Design review: a minibinder against a DUF4375 domain-containing protein

The binder covers a mostly helical surface of the target, a DUF4375 domain-containing protein from a Marinimicrobia bacterium. Aromatic and aliphatic side chains line this surface, with polar and charged groups among them. The binder has 64 residues in three helices. All structures and binding outcomes described here come from computation, and none has been measured.

Target sequence: MKKLIPILLTSFLCAQSGLSPVVAYWKTLNSSEKETFLFSYLTQVYETHTELKNSVGYGGFTEWYYNNRAELVYGIFDKLEDIKLSDLSKWVDEFYSYGEYANKPFFEALEFAYRFADAEGGSMYEKYENLKFEQIKPKSD

Starting binder, the initial lead: FEEKEEKRKEIIKEIFEQMEDDASYLSSKLQQFHKSGSISDFDYKIAFSIILRSFKNFLKALSQ

Co-folded model of the target and the binder:
């Protein structure tokens, strides 16, 4: 075992930067590990919503969880033949490559990745240019 | 090398569990529903358990 300093430093850096532990862990992964992470994350959300529905019913928090987590995951699973996990992981990396997004929660990166992976275009650059991402924010107050 | 890699993953998983930002966010939202009266005490405890167990299962899956 290496010294505990790397463990403490990692935790300290995450707290100092505001970077979530999930995002910090993601950034240590290689391509294959990122695909496994994505599949495990998607599965975890799917199963959580299923357990919530079965245990506490559809309304209230379960409905909020659907609208804010599970709906996206169901959409991704429905499109896995068309959208590869490798493509999603590349878009997650792209999301976190921007300084203003570096501190965003992983679910926001996943939402970005799904929208751009589903967009028209033959390349990341073309998909980025074709999305309304640059048109989302009105220029005026 | 293999032993070190397995220990590195175990350490990162422990840090991840302790710093559970996604679980903390979901728990905070669940607490808001509980405070508003939208969910009973009993259902609140069940949903909280589900969130924590789901998070632990996710981390366990990553270690395979």
């Amino acid at each position: 075992m290496k010294k505990l300093i790397p463990i403490l430093l990692t935790s300290f850096l995450c707290a100092q930067s505001g970077l979530s532990p999930v995002v910090a862990y993601w950034k240590t992964l290689n391509s294959s590990e990122k695909e496994t992470f994505l599949f495990s994350y998607l599965t975890q959300v799917y199963e959580t919503h299923t357990e919530l529905k079965n245990s506490v019913g559809y309304g209230g928090f379960t409905e909020w969880y659907y609208n804010n987590r599970a709906e996206l995951v169901y959409g991704i699973f429905d499109k896995l033949e068309d959208i590869k996990l490798s493509d999603l992981s590349k878009w997650v990396d792209e999301f976190y490559s921007y300084g203003e997004y570096a501190n965003k929660p992983f679910f926001e990166a996943l939402e970005f990745a799904y929208r751009f992976a589903d967009a028209e275009g033959g390349s990341m650059y073309e998909k980025y240019e074709n999305l309304k991402f640059e048109q989302i924010k009105p220029k005026s107050d | 090398f293999e032993e070190k890699e397995e220990k590195r993953k175990e350490i990162i998983k422990e840090i991840f569990e302790q710093m559970e930002d996604d679980a903390s966010y979901l728990s905070s939202k669940l607490q808001q529903f509980h405070k508003s009266g939208s969910i009973s005490d009993f259902d609140y405890k069940i949903a909280f358990s589900i969130i924590l167990r789901s998070f632990k299962n996710f981390l366990k899956a990553l270690s395979q």

Variant 1. Annotation for F58A: predicted to reduce affinity. In the starting design, Phe58 on binder helix 3 lies against the target's Phe37, Ser40, Tyr41 and Gln44. Alanine probably leaves that partly aromatic site unfilled, although the variant cannot be placed reliably enough to confirm this. The starting design remains the current lead.

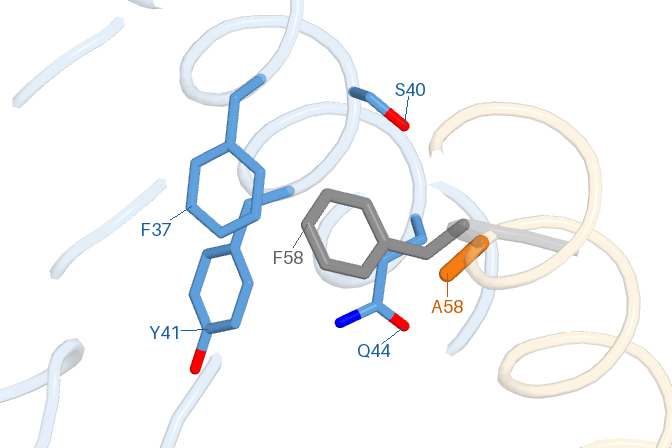
F58A beside target Phe37, Ser40, Tyr41 and Gln44, with the old side chain gray, the new one orange and target residues blue. The close-ups each come from a single predicted structure, whose polar contacts are dashed; the description keeps to bonds found in a majority of the models.

Variant 2. The R8A variant's predicted grip on the target is about as tight as before. Arg8, on binder helix 1, has no lasting target contact in this lead, so there may be little to lose. The variant's binding position is uncertain, and the change is not kept.

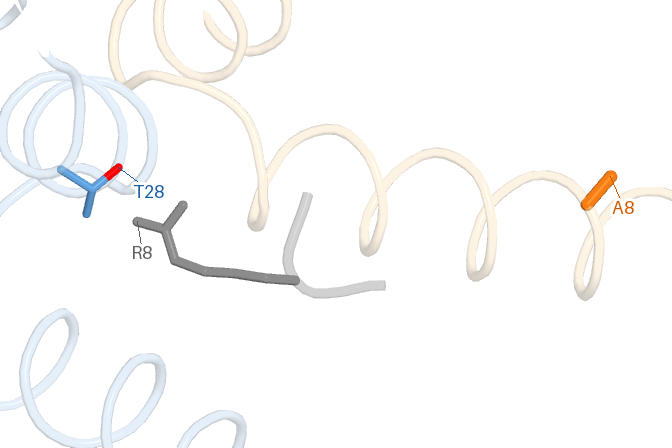
R8A near target Thr28, with the variant overlaid on the earlier pose.

Variant 3. K4L appears inconsequential for predicted binding. Lys4 on binder helix 1 makes no consistent contact, whereas leucine reaches target Thr28. The binder shifts, and its Arg8 now meets target Tyr25 and Thr28, hydrogen bonding to the latter's backbone. These additions bring no clear gain, and the lead stands.

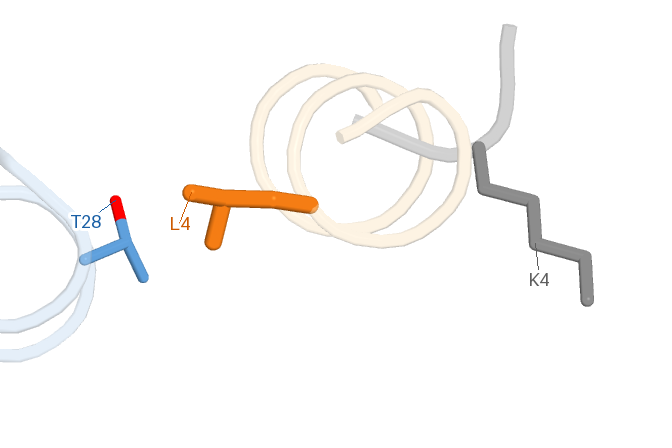
K4L near target Thr28, with the old binder overlaid on the new pose.

Variant 4. Annotation for D43Y: predicted to be affinity-neutral. Aspartate and tyrosine both rest against target Val56 from binder helix 3. The ring finds no additional partner, which suggests a tolerant position at the edge of the site. Asp43 stays.

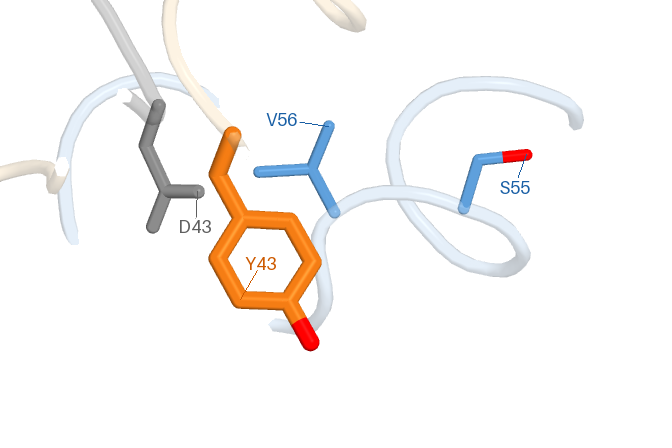
D43Y beside target Ser55 and Val56.

Variant 5. With K29W, F33M and I50Y, the modelled grip is looser than before. In the lead, binder Lys29 touches target Trp64, binder Phe33 touches target Gly60, Phe61 and Trp64, and binder Ile50 touches target Glu51 and Leu52. The new rings may crowd the interface, or methionine may fit poorly, but no dependable pose emerges to distinguish these causes. The set is dropped.

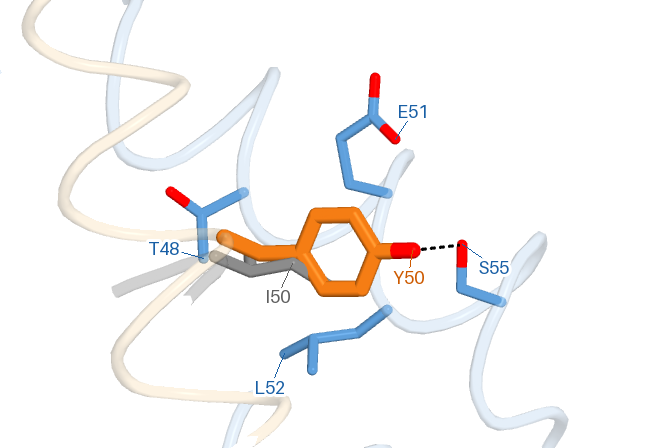
I50Y beside target Thr48, Glu51, Leu52 and Ser55.

Variant 6. D21Y, L26Q and F33W together appear detrimental to predicted binding. All sit on binder helix 2, where Asp21 only grazes target Ser20 and Leu26 lies against target Trp64 and Tyr65. A polar amide at 26 or a larger ring at 33 could disturb the fit to this aromatic patch. The variant's placement is too uncertain to tell, and the lead is unchanged.

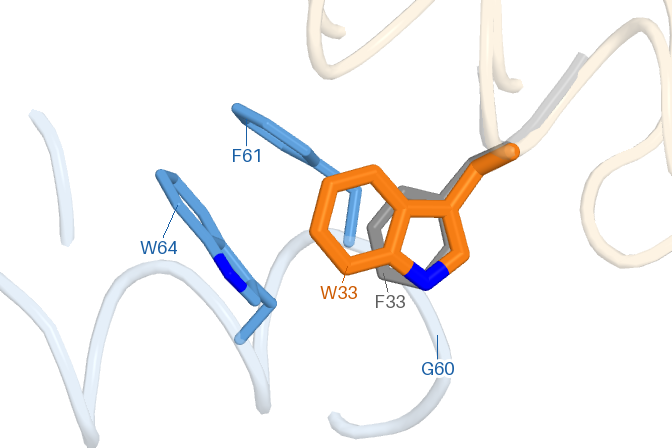
F33W beside target Gly60, Phe61 and Trp64, with the variant overlaid on the earlier pose.

Variant 7. Annotation for K29Q with S54H: predicted to enhance affinity greatly. Binder Gln29 keeps the lysine's contact with target Trp64 while shedding its charge. On binder helix 3, Ser54 hydrogen bonds to target Gln44 and Thr48; histidine instead lies against Glu47 and Thr48 and hydrogen bonds to Glu51. Binder Ile50 also gains target Thr48. A ring that both fills space and bonds to a carboxylate plausibly suits this acidic stretch, though neither change is tested alone. Both enter the current lead.

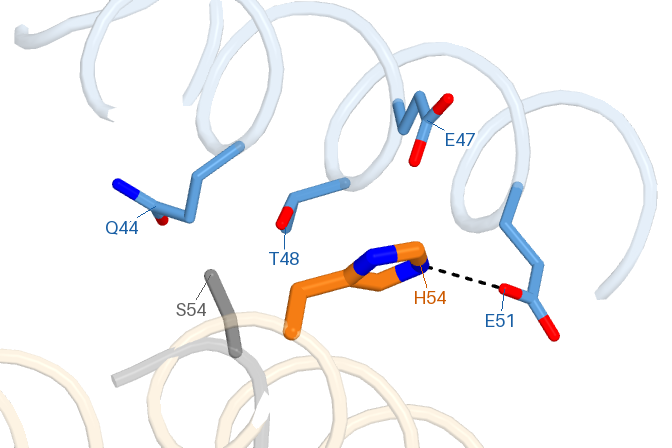
S54H among target Gln44, Glu47, Thr48 and Glu51.

Variant 8. The F33V variant's predicted grip is far looser than the current lead's. Valine still touches target Gly60 and Phe61 but no longer reaches Trp64. Binder Leu26 also loses target Tyr65 and Arg69, and binder Ile50 loses target Thr48. The phenyl ring seems to span the patch and steady the neighboring contacts in a way a short, branched side chain cannot. Phe33 stays.

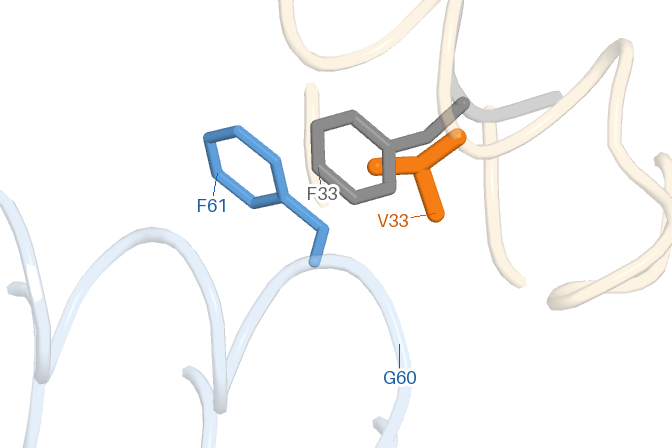
F33V beside target Gly60 and Phe61, with the old binder overlaid on the new pose.

Variant 9. I39E, F58M and L62I together appear highly detrimental to predicted binding. Binder loop position 39 has no stable contact either way. Binder Met58 keeps target Ser40, Tyr41 and Gln44 but loses Phe37, while binder Ile62 retains target Phe37 and adds Tyr25, partly through a backbone hydrogen bond. The binder moves, making new helix 1 contacts as its Tyr25 and Leu26 leave target Trp64. That disruption may outweigh the gains, and the set is dropped.

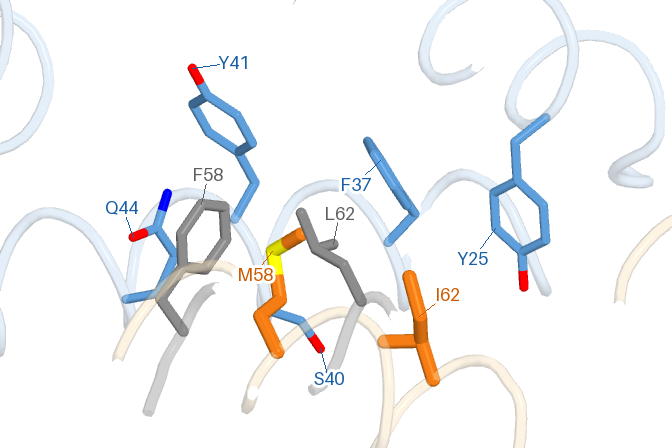
F58M and L62I with target Tyr25, Phe37, Ser40, Tyr41 and Gln44.

Variant 10. Annotation for F33H: predicted to reduce affinity. Histidine reaches the same target residues as phenylalanine, Gly60, Phe61 and Trp64, so the contacts alone do not explain the result. Its smaller, more polar ring is probably a poorer match for this nonpolar patch. The lead stands.

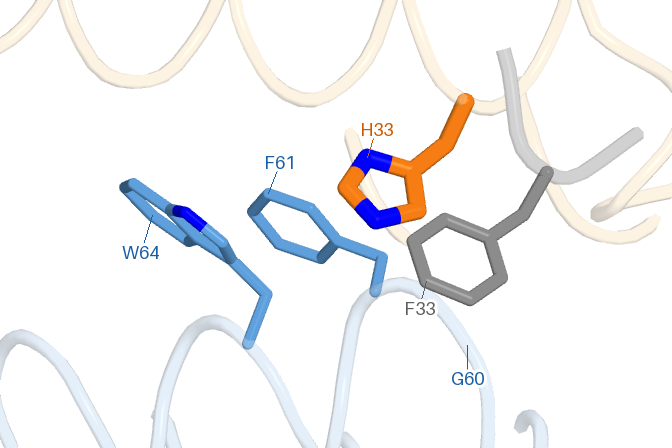
F33H beside target Gly60, Phe61 and Trp64.

Variant 11. With F33M, R53D and H54N, the computed grip is looser than before. Binder Met33 preserves the phenylalanine's partners. At binder position 53, aspartate gives up the arginine's salt bridge to target Glu51 and puts a negative charge near an acidic surface. Binder Asn54 keeps target Thr48 and the hydrogen bond to Glu51 but loses Glu47. Any of these changes could contribute, and none is kept.

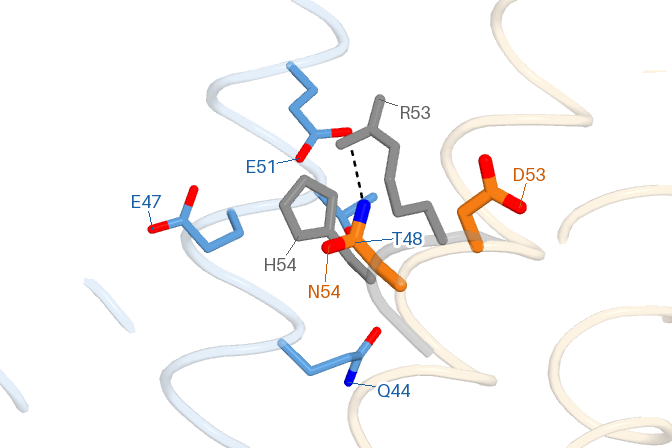
H54N and R53D with target Gln44, Glu47, Thr48 and Glu51.

Variant 12. D21Q appears detrimental to predicted binding. Neither side chain at this helix 2 position holds a target contact, although binder Leu26 loses its contact with target Arg69. The effect may be indirect, and the contacts offer no firm explanation. Asp21 stays.

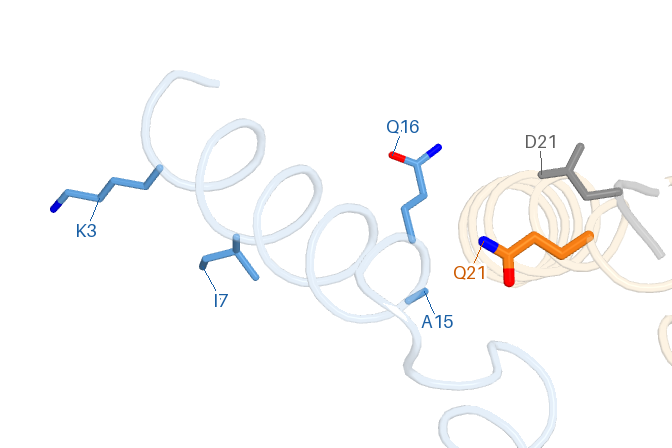
D21Q with target Lys3, Ile7, Ala15 and Gln16.

Variant 13. Annotation for Q29M with R53K: predicted to reduce affinity sharply. In the lead, binder Gln29 meets target Trp64 and binder Arg53 pairs with target Glu51. Methionine removes the amide, and lysine keeps the charge with less reach and hydrogen-bonding capacity. The variant has no trustworthy pose, so the size of the loss goes unexplained. Both changes are dropped.

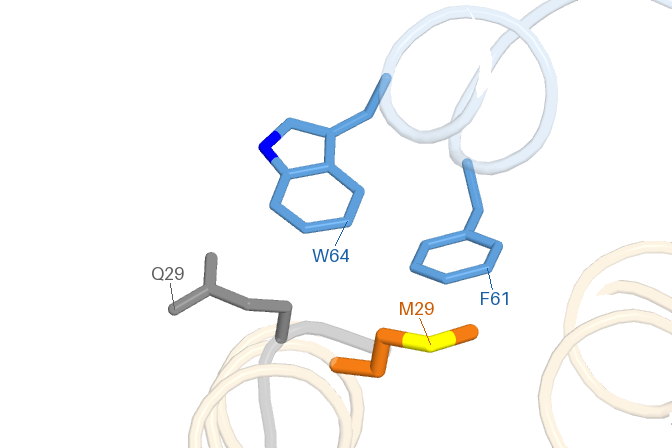
Q29M beside target Phe61 and Trp64, with the variant overlaid on the earlier pose.

Variant 14. With I12R, D21S and F58Y, the predicted grip is looser than before. Binder Ile12 only brushes target Tyr25, whereas arginine lies against it and hydrogen bonds to the backbone of target Thr28. Binder Ile15 and Met19 gain contacts too, and position 21 still has none. Binder Tyr58, however, loses target Phe37, as Met58 did. Its hydroxyl may fit poorly, though the cause is not isolated. The lead stands.

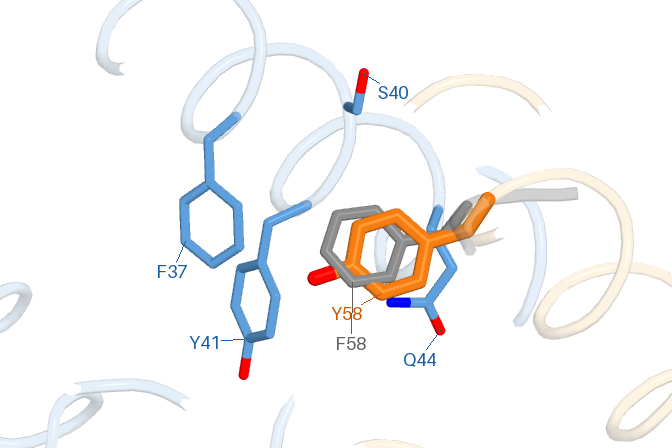
F58Y beside target Phe37, Ser40, Tyr41 and Gln44.

Variant 15. R8Q appears beneficial to predicted binding. In the current lead, binder Arg8 forms a salt bridge with target Glu33. Glutamine has no lasting contact, but binder Lys9 takes over that bridge and binder Phe16 gains target Phe37, while binder Phe55 slips from target Gln44. Helix 1 may sit better with lysine supplying the charge. The earlier, neutral R8A was made in a lead without the bridge, so the benefit may depend on context. Gln8 joins the current lead.

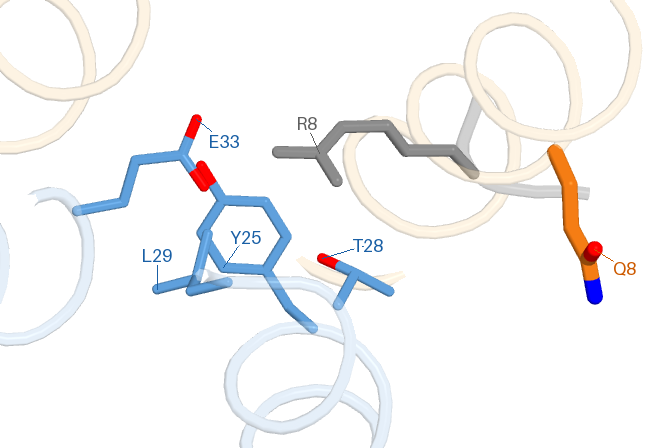
R8Q with target Tyr25, Thr28, Leu29 and Glu33.

Variant 16. Annotation for Y25A: predicted to reduce affinity sharply. Tyr25 on binder helix 2 lies against target Trp64 and Arg69, both good partners for an aromatic ring, and alanine reaches neither. The pose changes: binder Gln29 gains target Phe61, but binder Lys9 and Ile12 lose target Thr28, Glu33 and Ala24 between them. The ring seems to help position the whole binder, and it stays.

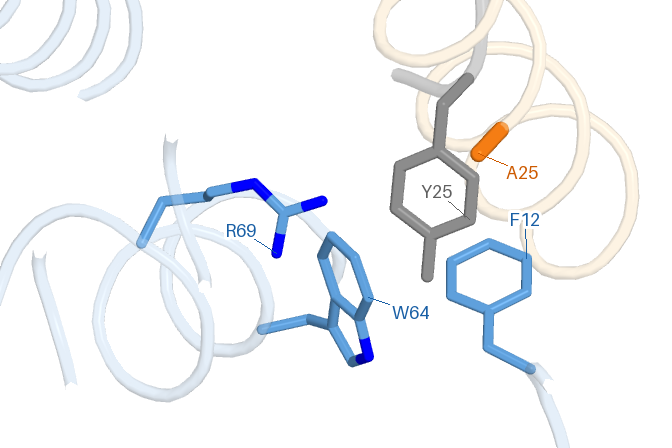
Y25A with target Phe12, Trp64 and Arg69.

Variant 17. With K13E, Y25M and L62M, the modelled grip is looser than before. Binder Glu13 loses the lysine's contact with target Tyr25, and binder Met25 holds neither target Trp64 nor Arg69. Binder Met62 keeps target Phe37 and adds a backbone hydrogen bond to target Tyr25. The binder shifts, gaining some contacts but losing the same helix 1 partners as with Y25A. This is consistent with a need for the ring at 25, without isolating it. The set is dropped.

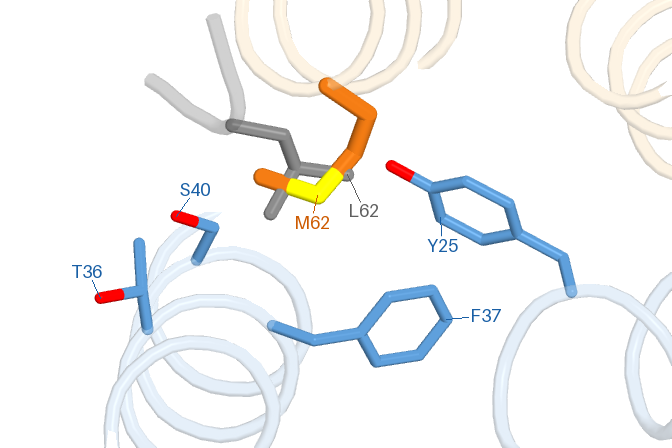
L62M with target Tyr25, Thr36, Phe37 and Ser40.

Variant 18. F16S and A61L together appear detrimental to predicted binding. Phe16 on binder helix 1 nestles among target Pro21, Val22, Tyr25 and Phe37, and serine gives up all of them. Binder Ala61 skims target Thr36 and Ser40, but leucine finds no stable partner. The binder again moves, its Leu62 gaining target Tyr25 as its Lys9 and Ile12 lose contacts. Emptying a hydrophobic site is the likelier cause, and the lead stands.

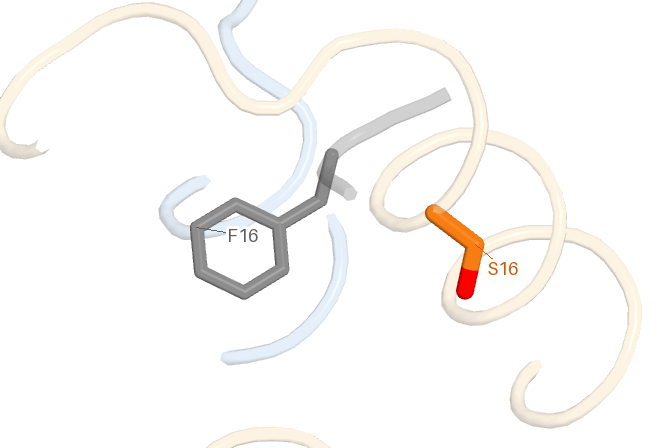
F16S with the old binder overlaid on the new pose and no target residue near enough to draw.

Variant 19. Annotation for E20D, L26V and F55W together: predicted to enhance affinity. Binder loop position 20 only grazes target Val22 with either acid. Binder Val26 keeps target Tyr65 but gives up Trp64 and Arg69. On binder helix 3, Phe55 scarcely reaches target Gln44, whereas tryptophan lies against both Tyr41 and Gln44. The larger ring may more than offset the smaller side chain at 26, though the changes are not separated. All three are kept.

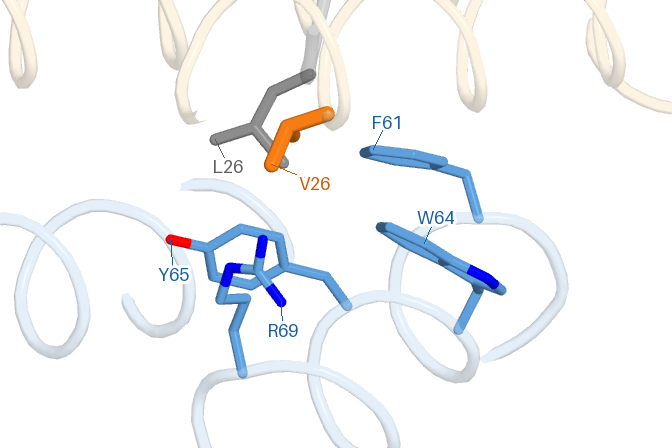
L26V with target Phe61, Trp64, Tyr65 and Arg69.

Variant 19 is the best design overall. It carries R8Q, E20D, L26V, K29Q, S54H and F55W, has a confidently modelled interface, and is predicted to bind far better than the starting design.

Final sequence: FEEKEEKQKEIIKEIFEQMDDDASYVSSQLQQFHKSGSISDFDYKIAFSIILRHWKNFLKALSQ

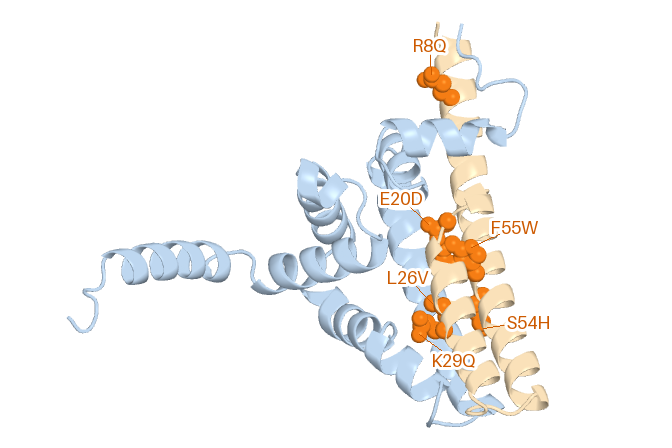
The final complex, with the target pale blue, the binder pale orange and side chains that differ from the start as orange spheres.

Against this target, the predictions favor aromatic side chains on the main hydrophobic patches. Single changes support binder Phe33 against target Gly60, Phe61 and Trp64, binder Tyr25 against target Trp64, and binder Phe58 beside target Phe37 and Tyr41. Binder Phe16, near target Pro21 and Tyr25, and binder Trp55, against target Tyr41 and Gln44, are favored on the less direct evidence of combined changes.

Around these rings, the best model has aliphatic side chains at binder positions 12, 26, 30, 50 and 62, and glutamine at 8 and 29. Its polar contacts are complementary: binder Arg53 and His54 engage target Glu51, binder Lys9 pairs with target Glu33, and binder Asp22 bonds to target Tyr41 and Arg69.

The predictions argue against shrinking the rings at binder positions 25, 33 and 58 or making 33 more polar. More tentatively, they disfavor replacing Phe16, Asp21 or Arg53. Added hydrophobic bulk at 4 or 43 brings no predicted gain, and new contacts are a poor guide when the binder shifts away from the target's aromatic patches to make them.